# Changing a nanobody against a bacterial PIN domain protein

The target is a bacterial PIN domain protein, and the binder is a nanobody of 112 residues.

Target sequence: MNKNKIEYLVETDILLDHLKNHSNSLSVLEKAMSSGICFTTVINSSELIYSVNSKNEKDILLSLLNALKVLGLHSRYSLYVDEYIGKVLSVRDAIICTVAKLNKLLILTDDTKKFENSGIKVLTSKDL

Starting nanobody: EVQLVESGGGLVQAGGSLRLSCVASGITKLSPAMAWYRQPPGNERDWVATILAKYTDYADSVKGRFTVSRDNAKNTLYLQMNSLEPEDTATYYCWDNSRKIWGQGTLVTVSS

This is the structural model for those sequences.
């Protein structure tokens, strides 16, 4: 019974960890990919692309984005961000919450404070 | 200290096959983000393939002919190269993205 696998909205910190991970254990993203379906958003991919410093880092990043389901932002999402006024600190985070809610995704991040009052279920590295 | 050493290069006729190895030392596990690059004579170093744990990705020019894989028990990254063409002639390098280190390179020459 695997048709209802966990669907993650993978935050930028988890993606960065995977790109920079050289520990002896599996990365958080590796564990998530084994247990479910990994999405991210055009915001997250843009943050990563904007931050690369070299051609070979960009090559690897593009491969990572091909491994994920990168969601666009529907124009309608702005109509929902007011639900997060007073619950998250930025419009960026409100849009992430909106994407997660409307696509029924769990946010995967170790930066739990950003979303602790959002009402969106958050999973961390410790949950996997 | 972590070092990457490629091997398995050589001279091969067009249509032939080679398997390259990249052995990592000084670590207990390969980084999840590893890649192969190649540098044709007189040219820049070009991306060939990426392995991100279980996910693999390939340059269009090698897709279907090359396969990247890893053996974590041996700390070894592999590149299986089939249906080789003269345009595949290059020095092949492995890249550890997390540590930002290159291997020394292994030369592959494909004769027509």
């Amino acid at each position: 019974m695997n048709k209802n696998k966990i669907e993650y909205l993978v935050e930028t910190d988890i993606l960065l960890d995977h790109l920079k991970n050289h520990s002896n254990s599996l990365s958080v993203l590796e564990k998530a990919m084994s247990s479910g379906i990994c999405f991210t958003t055009v915001i997250n991919s843009s943050e990563l692309i904007y931050s690369v410093n070299s051609k070979n880092e960009k090559d690897i990043l593009l491969s990572l984005l091909n491994a994920l389901k990168v969601l666009g932002l529907h124009s309608r999402y702005s109509l929902y961000v007011d639900e997060y006024i007073g619950k998250v600190l930025s419009v960026r985070d409100a849009i992430i919450c909106t994407v997660a809610k409307l696509n029924k995704l769990l946010i995967l991040t170790d930066d739990t404070k950003k979303f602790e009052n959002s009402g969106i279920k958050v999973l961390t590295s410790k949950d996997l | 200290e972590v070092q990457l050493v490629e091997s398995g290069g050589g001279l091969v006729q067009a249509g032939g096959s080679l398997r390259l190895s990249c052995v990592a030392s000084g670590i207990t596990k390969l980084s999840p983000a590893m890649a192969w690059y190649r540098q044709p004579p007189g040219n820049e170093r070009d991306w060939v393939a990426t392995i991100l744990a279980k996910y693999t990705d390939y340059a269009d020019s090698v897709k279907g002919r090359f396969t990247v894989s890893r053996d974590n028990a041996k700390n070894t990254l592999y590149l299986q190269m089939n249906s080789l063409e003269p345009e595949d002639t290059a020095t092949y390098y492995c890249w550890d993205n997390s540590r930002k280190i290159w291997g020394q390179g292994t030369l592959v020459t494909v004769s027509s």

Every structure and binding effect here is a computed estimate, and none has been measured. Numbering runs sequentially along each chain, without an antibody scheme.

The starting design spans two parts of the target. CDR1 and much of CDR3 meet a helix end and the following loop, from H18 to N24. CDR2, the rest of CDR3 and framework residues Y37, W47 and W102 lie mostly along the helix from N56 to A67.

Each mutant is made from, and compared with, the best design so far, called the parent. Changed residues always belong to the nanobody, and the residues they contact belong to the target.

## K29L+W95S

K29 in CDR1 rests against N24, and W95 in CDR3 covers N56 and I60. Changing them to leucine and serine gives a far looser predicted hold. The mutant has no reliable pose. Losing the large ring over I60 is a plausible cause, but K29L may contribute. The starting design remains the parent.

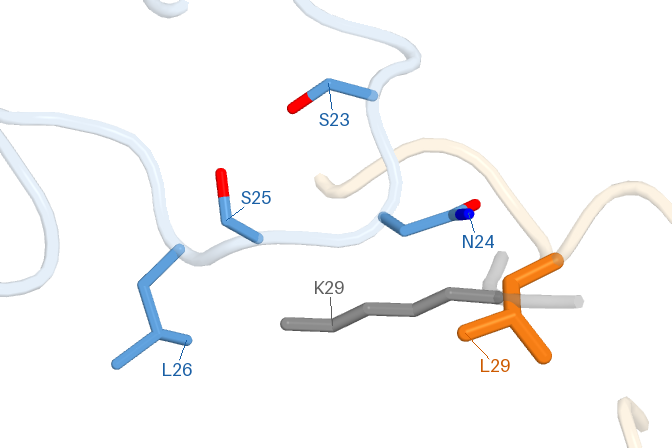
K29L overlaid on the parent's pose near target S23 to L26, with the old side chain gray, the new one orange and target residues blue. These views use one predicted model apiece and draw its polar contacts as dashes; only those that persist from model to model count as bonds in the text.

## T50S+S98G

T50 in CDR2 touches I60 and hydrogen bonds to S63. S98 in CDR3 bonds to the backbone of L19 and N21 and lies against K20 and H22. The prediction for T50S+S98G is sharply reduced binding, with no dependable placement, so the parent stays. Both changes trim side chains, and glycine may also loosen the loop.

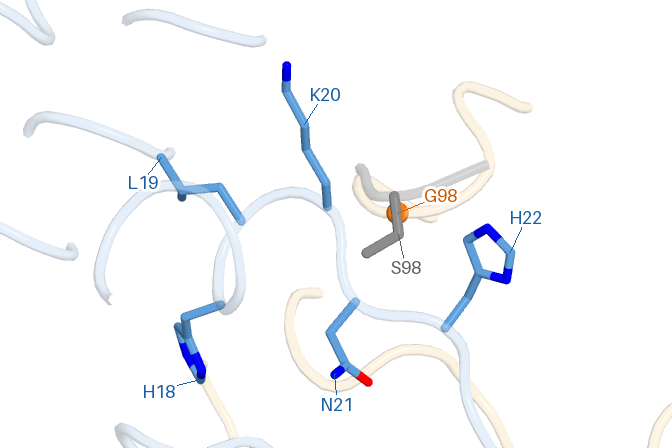
S98G overlaid on the parent's pose beside target H18 to H22.

## T28Y+S98V

T28 in CDR1 hydrogen bonds to N24, while S98 holds the backbone at L19 and N21. Carrying T28Y+S98V, the nanobody is expected to bind far more weakly than the parent, which is kept. No convincing complex emerges. Valine cannot replace serine's hydroxyl, though the bulk of tyrosine could also matter.

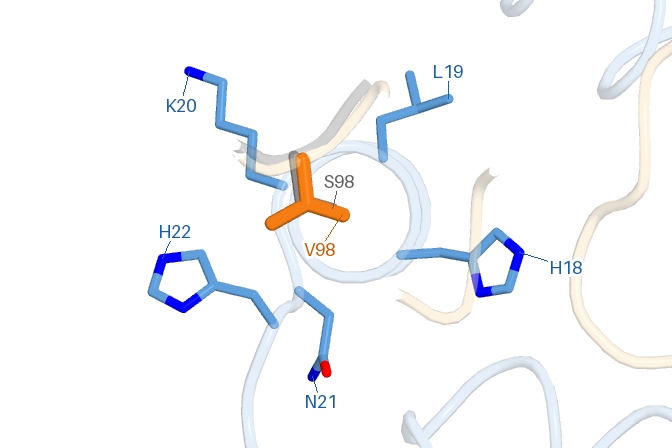
S98V overlaid on the parent's pose beside target H18 to H22.

## T28D+Y55H

Here the N24 partner T28 becomes aspartate, and Y55 in CDR2, which lies on N66 and A67, becomes histidine. The modelled hold is tighter, and this mutant becomes the parent. D28 touches N24 without the hydrogen bond, and H55 keeps tyrosine's neighbors. These contacts do not explain the gain, and neither change can be credited alone.

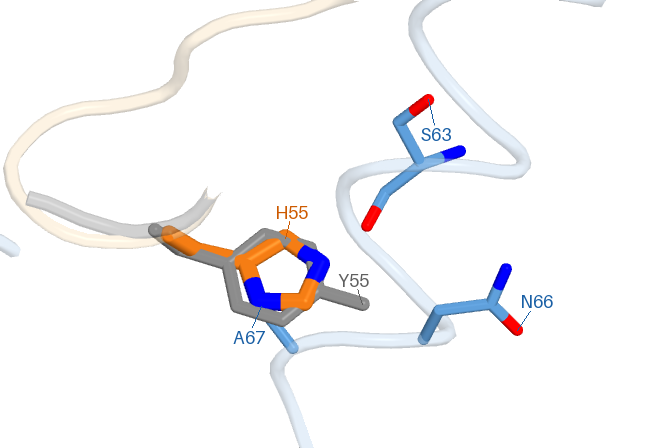
Y55H beside target S63, N66 and A67.

## A53G+H55Y+N97Y

In CDR2, A53 touches E30 and H55 meets N66 and A67. N97 in CDR3 bonds to the L19 backbone and touches I60. The predicted call on A53G+H55Y+N97Y is a large loss of binding, without a settled pose, and the parent stands. Y55 was tolerated at the start, so suspicion falls more on the other changes or their combination.

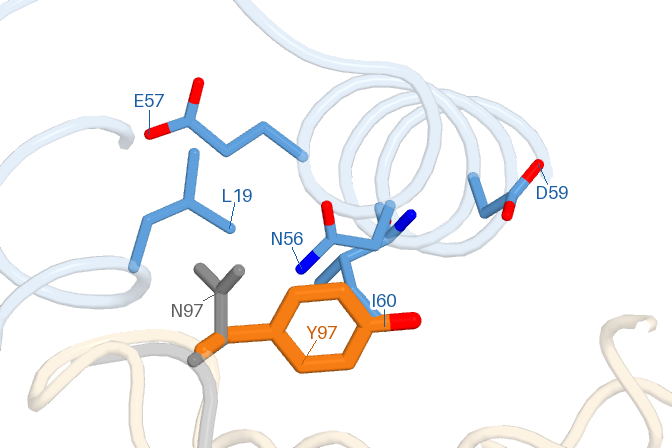
N97Y overlaid on the parent's pose near target L19, E57 and I60.

## A53V+D57T

A53 sits against E30, and the nanobody's D57, also in CDR2, hydrogen bonds to S63 and N66. With A53V+D57T, the computed interaction is much weaker and its geometry uncertain, so neither change is kept. Valine may crowd its site, or threonine may fail to reproduce the carboxylate's bonds.

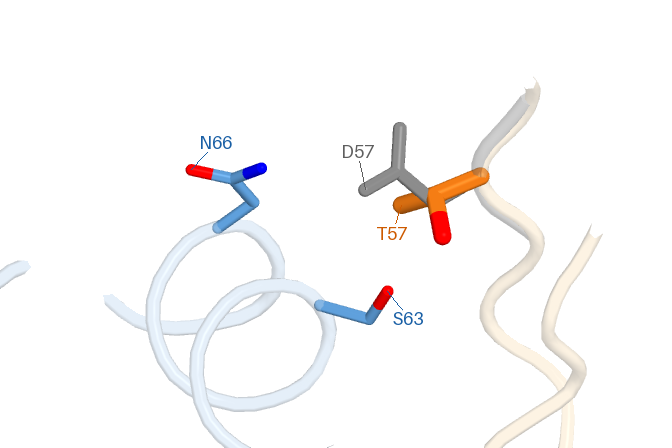
D57T overlaid on the parent's pose beside target S63 and N66.

## K29N+R99S

In this parent, K29 touches N24 and bonds to the S25 backbone. R99 in CDR3 lies on H22 and bonds to its backbone. K29N+R99S leaves the predicted hold about as tight as before, and the parent stays.

N29 bonds to the N24 backbone and, through its own backbone, to H22, which S99 only grazes. Y37 loses its bond to N56, and S98 loses L19 and K20. Gains and losses appear to cancel.

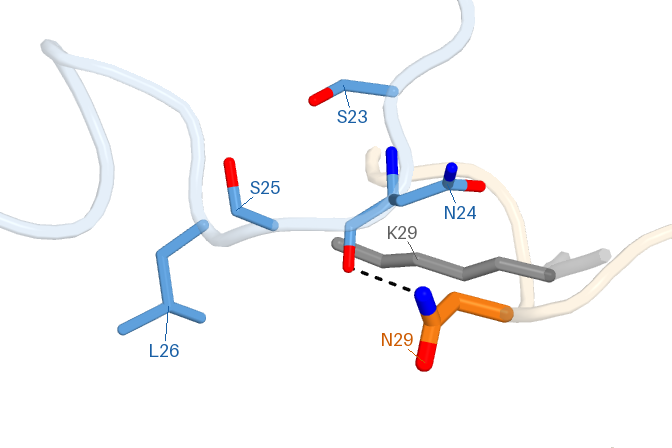
K29N beside target S23 to L26.

## K100R

K100 in CDR3 forms a salt bridge with E57. Changing it to arginine is predicted to do essentially nothing to binding, so lysine stays. R100 makes the same bridge, suggesting that either long, positive side chain suits this glutamate.

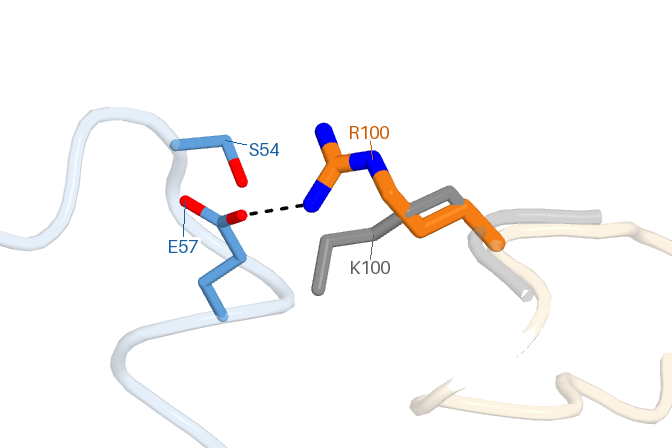
K100R beside target S54 and E57.

## D28S+S98T+R99K

D28 touches N24, S98 bonds to L19 and N21, and R99 holds H22. Carrying D28S+S98T+R99K, the nanobody has a weaker modelled interaction than the parent and is set aside.

S28 and K99 find no stable partner. T98 keeps the L19 bond and touches K20 and N21, but loses the N21 bond. P32 leaves H18 and N97 loses its L19 bond, although W102 gains N56. Even conservative changes seem to add up to a thinner grip on the loop.

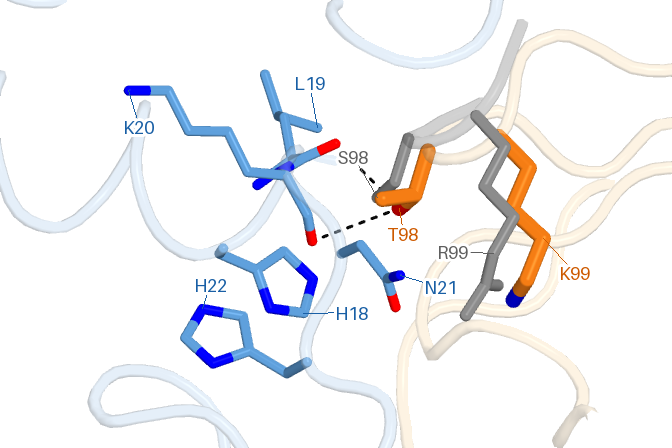
S98T and R99K beside target H18 to H22.

## H55K+N97P+S98D

H55 lies on N66 and A67, while N97 and S98 both bond to the L19 backbone. With H55K+N97P+S98D, the expected hold is far looser and no clear pose forms. The parent stays. Proline restricts the CDR3 backbone, and aspartate cannot donate a hydrogen bond as serine does, so either could upset this patch.

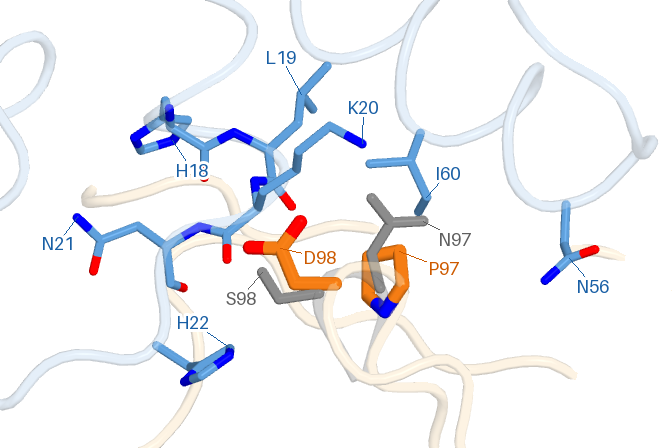
N97P and S98D overlaid on the parent's pose near target H18 to H22 and I60.

## S31Y

S31 in CDR1 only brushes N21 and H22. Tyrosine here is predicted to reduce binding greatly, leaving no trustworthy pose, and is rejected. This change acts alone, and suggests that a lightly contacting position can still lack room for a ring.

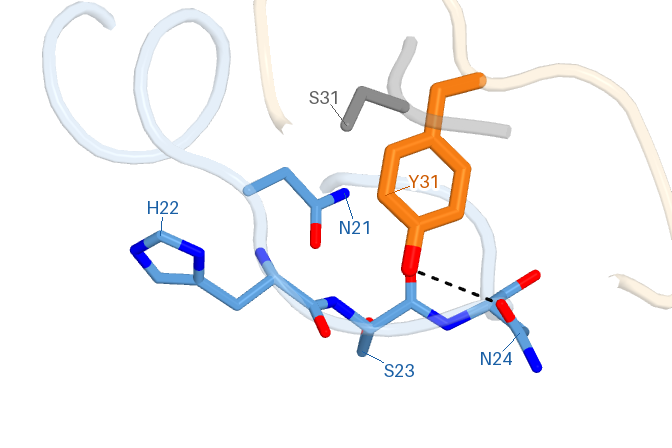
S31Y beside target N21 to N24.

## K54S+S98H

K54 in CDR2 has no lasting target contact, while S98 nestles against L19 to H22. Carrying K54S+S98H, the nanobody binds far more weakly in the prediction and finds no firm position. The parent is retained. Histidine may be too large for the serine's niche, though an indirect effect of K54S is possible.

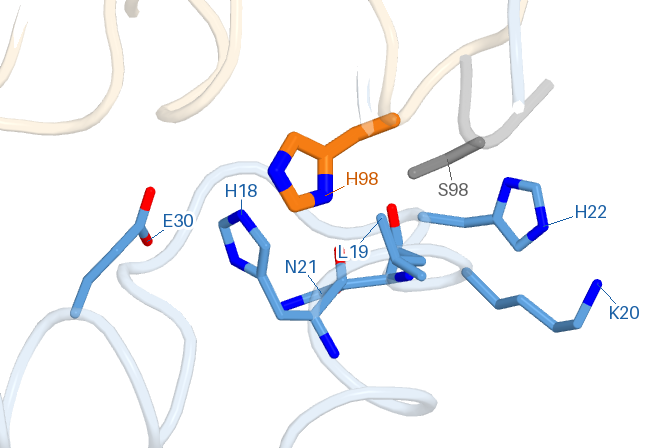
S98H near target H18 to H22 and E30.

## L52A

L52 in CDR2 packs against S63 and L64. Shortening it to alanine makes the computed hold much looser, with no reliable complex, so leucine stays. The likely reason is lost hydrophobic cover over L64, which a methyl group cannot supply.

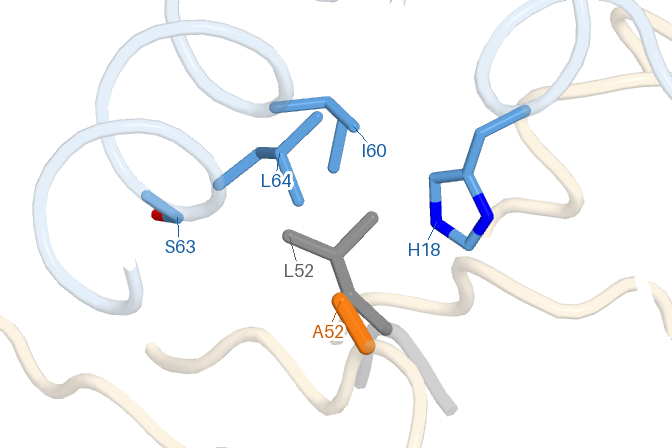
L52A near target H18, I60, S63 and L64.

## T50L+S98T+R99G

T50 meets I60 and S63, S98 bonds to L19 and N21, and R99 lies on H22. The prediction for T50L+S98T+R99G is a steep drop in binding and an unresolved pose, so the parent continues. T98 allowed a pose earlier, which points toward the loss of T50's hydroxyl, the glycine at 99, or the combination.

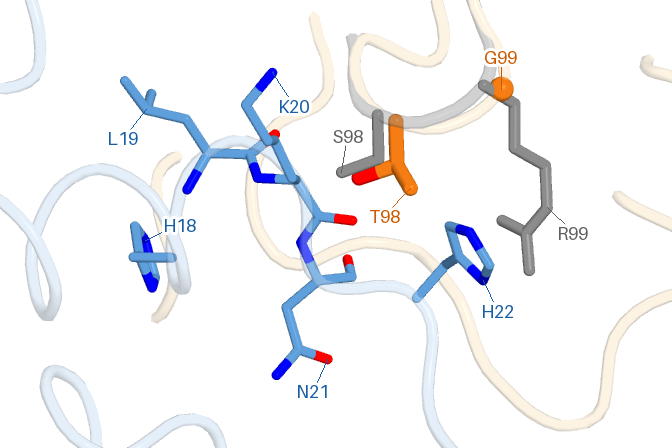
S98T and R99G overlaid on the parent's pose beside target H18 to H22.

## K54V+H55R+S98L

K54 has no steady partner, H55 touches N66 and A67, and S98 bonds to the target's backbone. With K54V+H55R+S98L, the modelled interaction falls far below the parent's, and the mutant is dropped. No credible pose appears. Leucine puts nonpolar bulk at a polar site, but the CDR2 changes may share the blame.

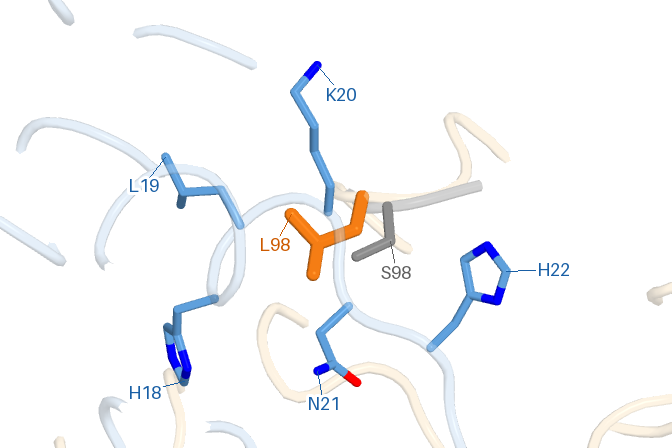
S98L overlaid on the parent's pose beside target H18 to H22.

## A53N+D57Q

A53 touches E30, and D57 bonds to S63 and N66. A53N+D57Q gives a far looser predicted hold and no definite placement, leaving the parent in place. As with A53V+D57T, position 53 grows while 57 loses its charge, so the two explanations remain entangled.

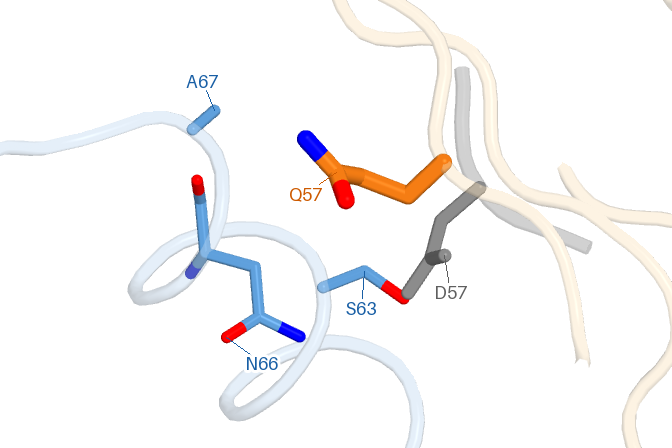
D57Q beside target S63, N66 and A67.

## P32K

P32 in CDR1 rests on H18, N21 and E30 in this parent. Lysine here is predicted to enhance binding greatly, and the mutant becomes the parent.

K32 keeps those neighbors, forms a salt bridge with E30 and bonds to the backbone of S23 and S25. Its own backbone also bonds to that of N21. Lysine probably wins by reaching polar groups that proline cannot, and by supplying the backbone NH that proline lacks.

The surroundings adjust: D28 leaves N24, W102 gains N56, and S98 trades its L19 and N21 bonds for one to H22.

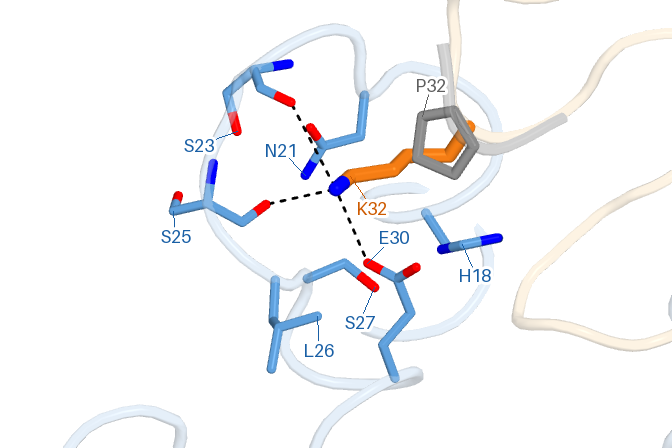
P32K among target H18, N21, S23, S25 and E30.

## A53G+H55L+N97F

A53 now only skims H18, E30 and M33. H55 lies on N66 and A67, and N97 meets L19 and I60. Carrying A53G+H55L+N97F, the nanobody forms a stronger predicted interaction and becomes the parent.

F97 gives up the L19 hydrogen bond but packs among L19, E57, I60 and L61. L55 contacts M33 and A67, while G53 stays marginal. In CDR1, K29 and S31 engage H22, and K32 reaches S27.

Better hydrophobic packing is a reasonable explanation, though no change is isolated. The earlier mutant with G53 and Y97 fared badly, but it also had P32 and Y55, so tyrosine's hydroxyl is only one possible cause of the difference.

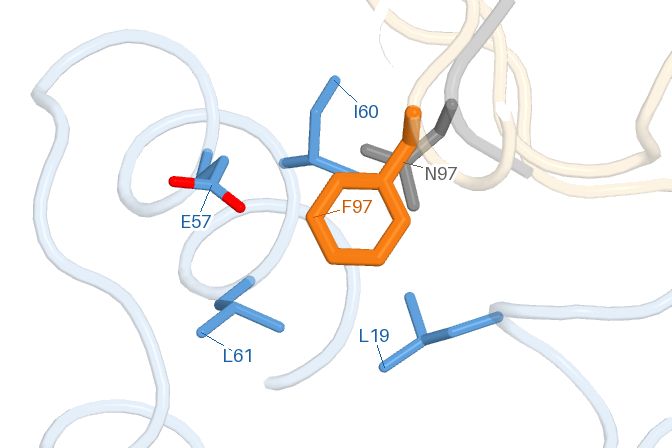
N97F among target L19, E57, I60 and L61.

## K32P

K32 bridges to E30 and bonds to the backbone of N21, S23 and S25. Returning it to proline loosens the computed hold, so lysine stays. P32 touches K20, N21 and H22 without any of those bonds. Framework N72 also leaves N24, and S98 leaves K20. The reversal supports a contribution from lysine in this background too.

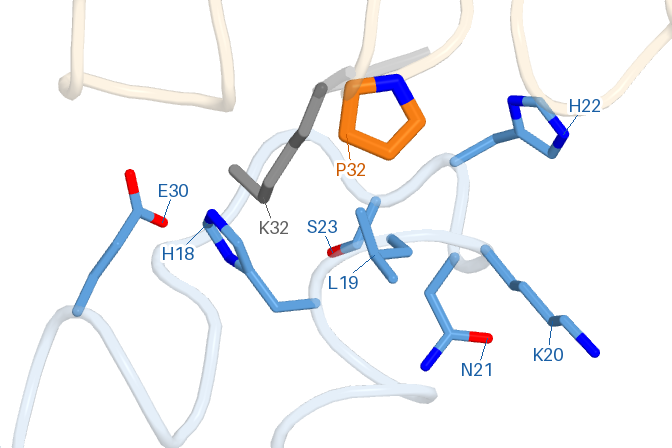
K32P near target H18 to S23 and E30.

## The resulting design

The best design carries T28D+P32K+A53G+Y55L+N97F. Its interface is modelled with confidence, and its predicted binding is far better than the start's.

Final nanobody: EVQLVESGGGLVQAGGSLRLSCVASGIDKLSKAMAWYRQPPGNERDWVATILGKLTDYADSVKGRFTVSRDNAKNTLYLQMNSLEPEDTATYYCWDFSRKIWGQGTLVTVSS

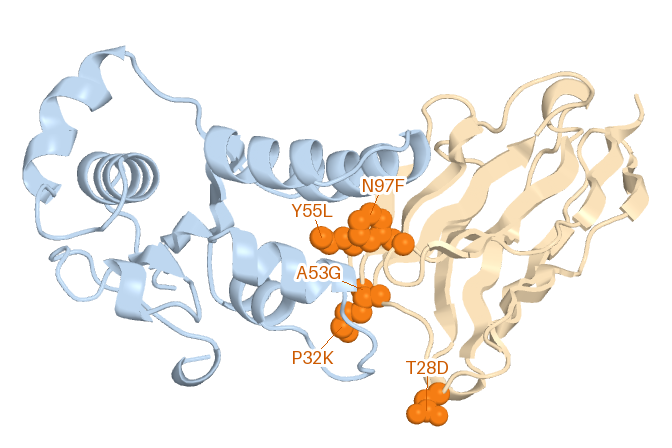
The final complex, with the target pale blue, the nanobody pale orange and side chains that differ from the start as orange spheres.

## What this target wants

The predictions favor polar contacts at the target's loop and hydrophobic packing on its helices. The clearest preference is lysine at nanobody position 32, reaching target E30 and the loop backbone. Leucine at 52 over target L64 also stands on a single change. F97 against target L19, I60 and L61, and L55 against target M33 and A67, are favored as part of a set with G53.

Along the target's N56 to A67 helix, the predictions support keeping the nanobody's W95 for packing and its T50 and D57 for hydrogen bonding, although none is changed alone. Framework Y37, W47 and W102 contribute contacts but are untested. Position 100 accepts lysine or arginine opposite target E57.

The predictions discourage tyrosine at 31, alanine at 52 and proline at 32. With less certainty, they also discourage enlarging 53 or replacing the small, polar S98, since every mutant that does so, always alongside other changes, is expected to bind less well.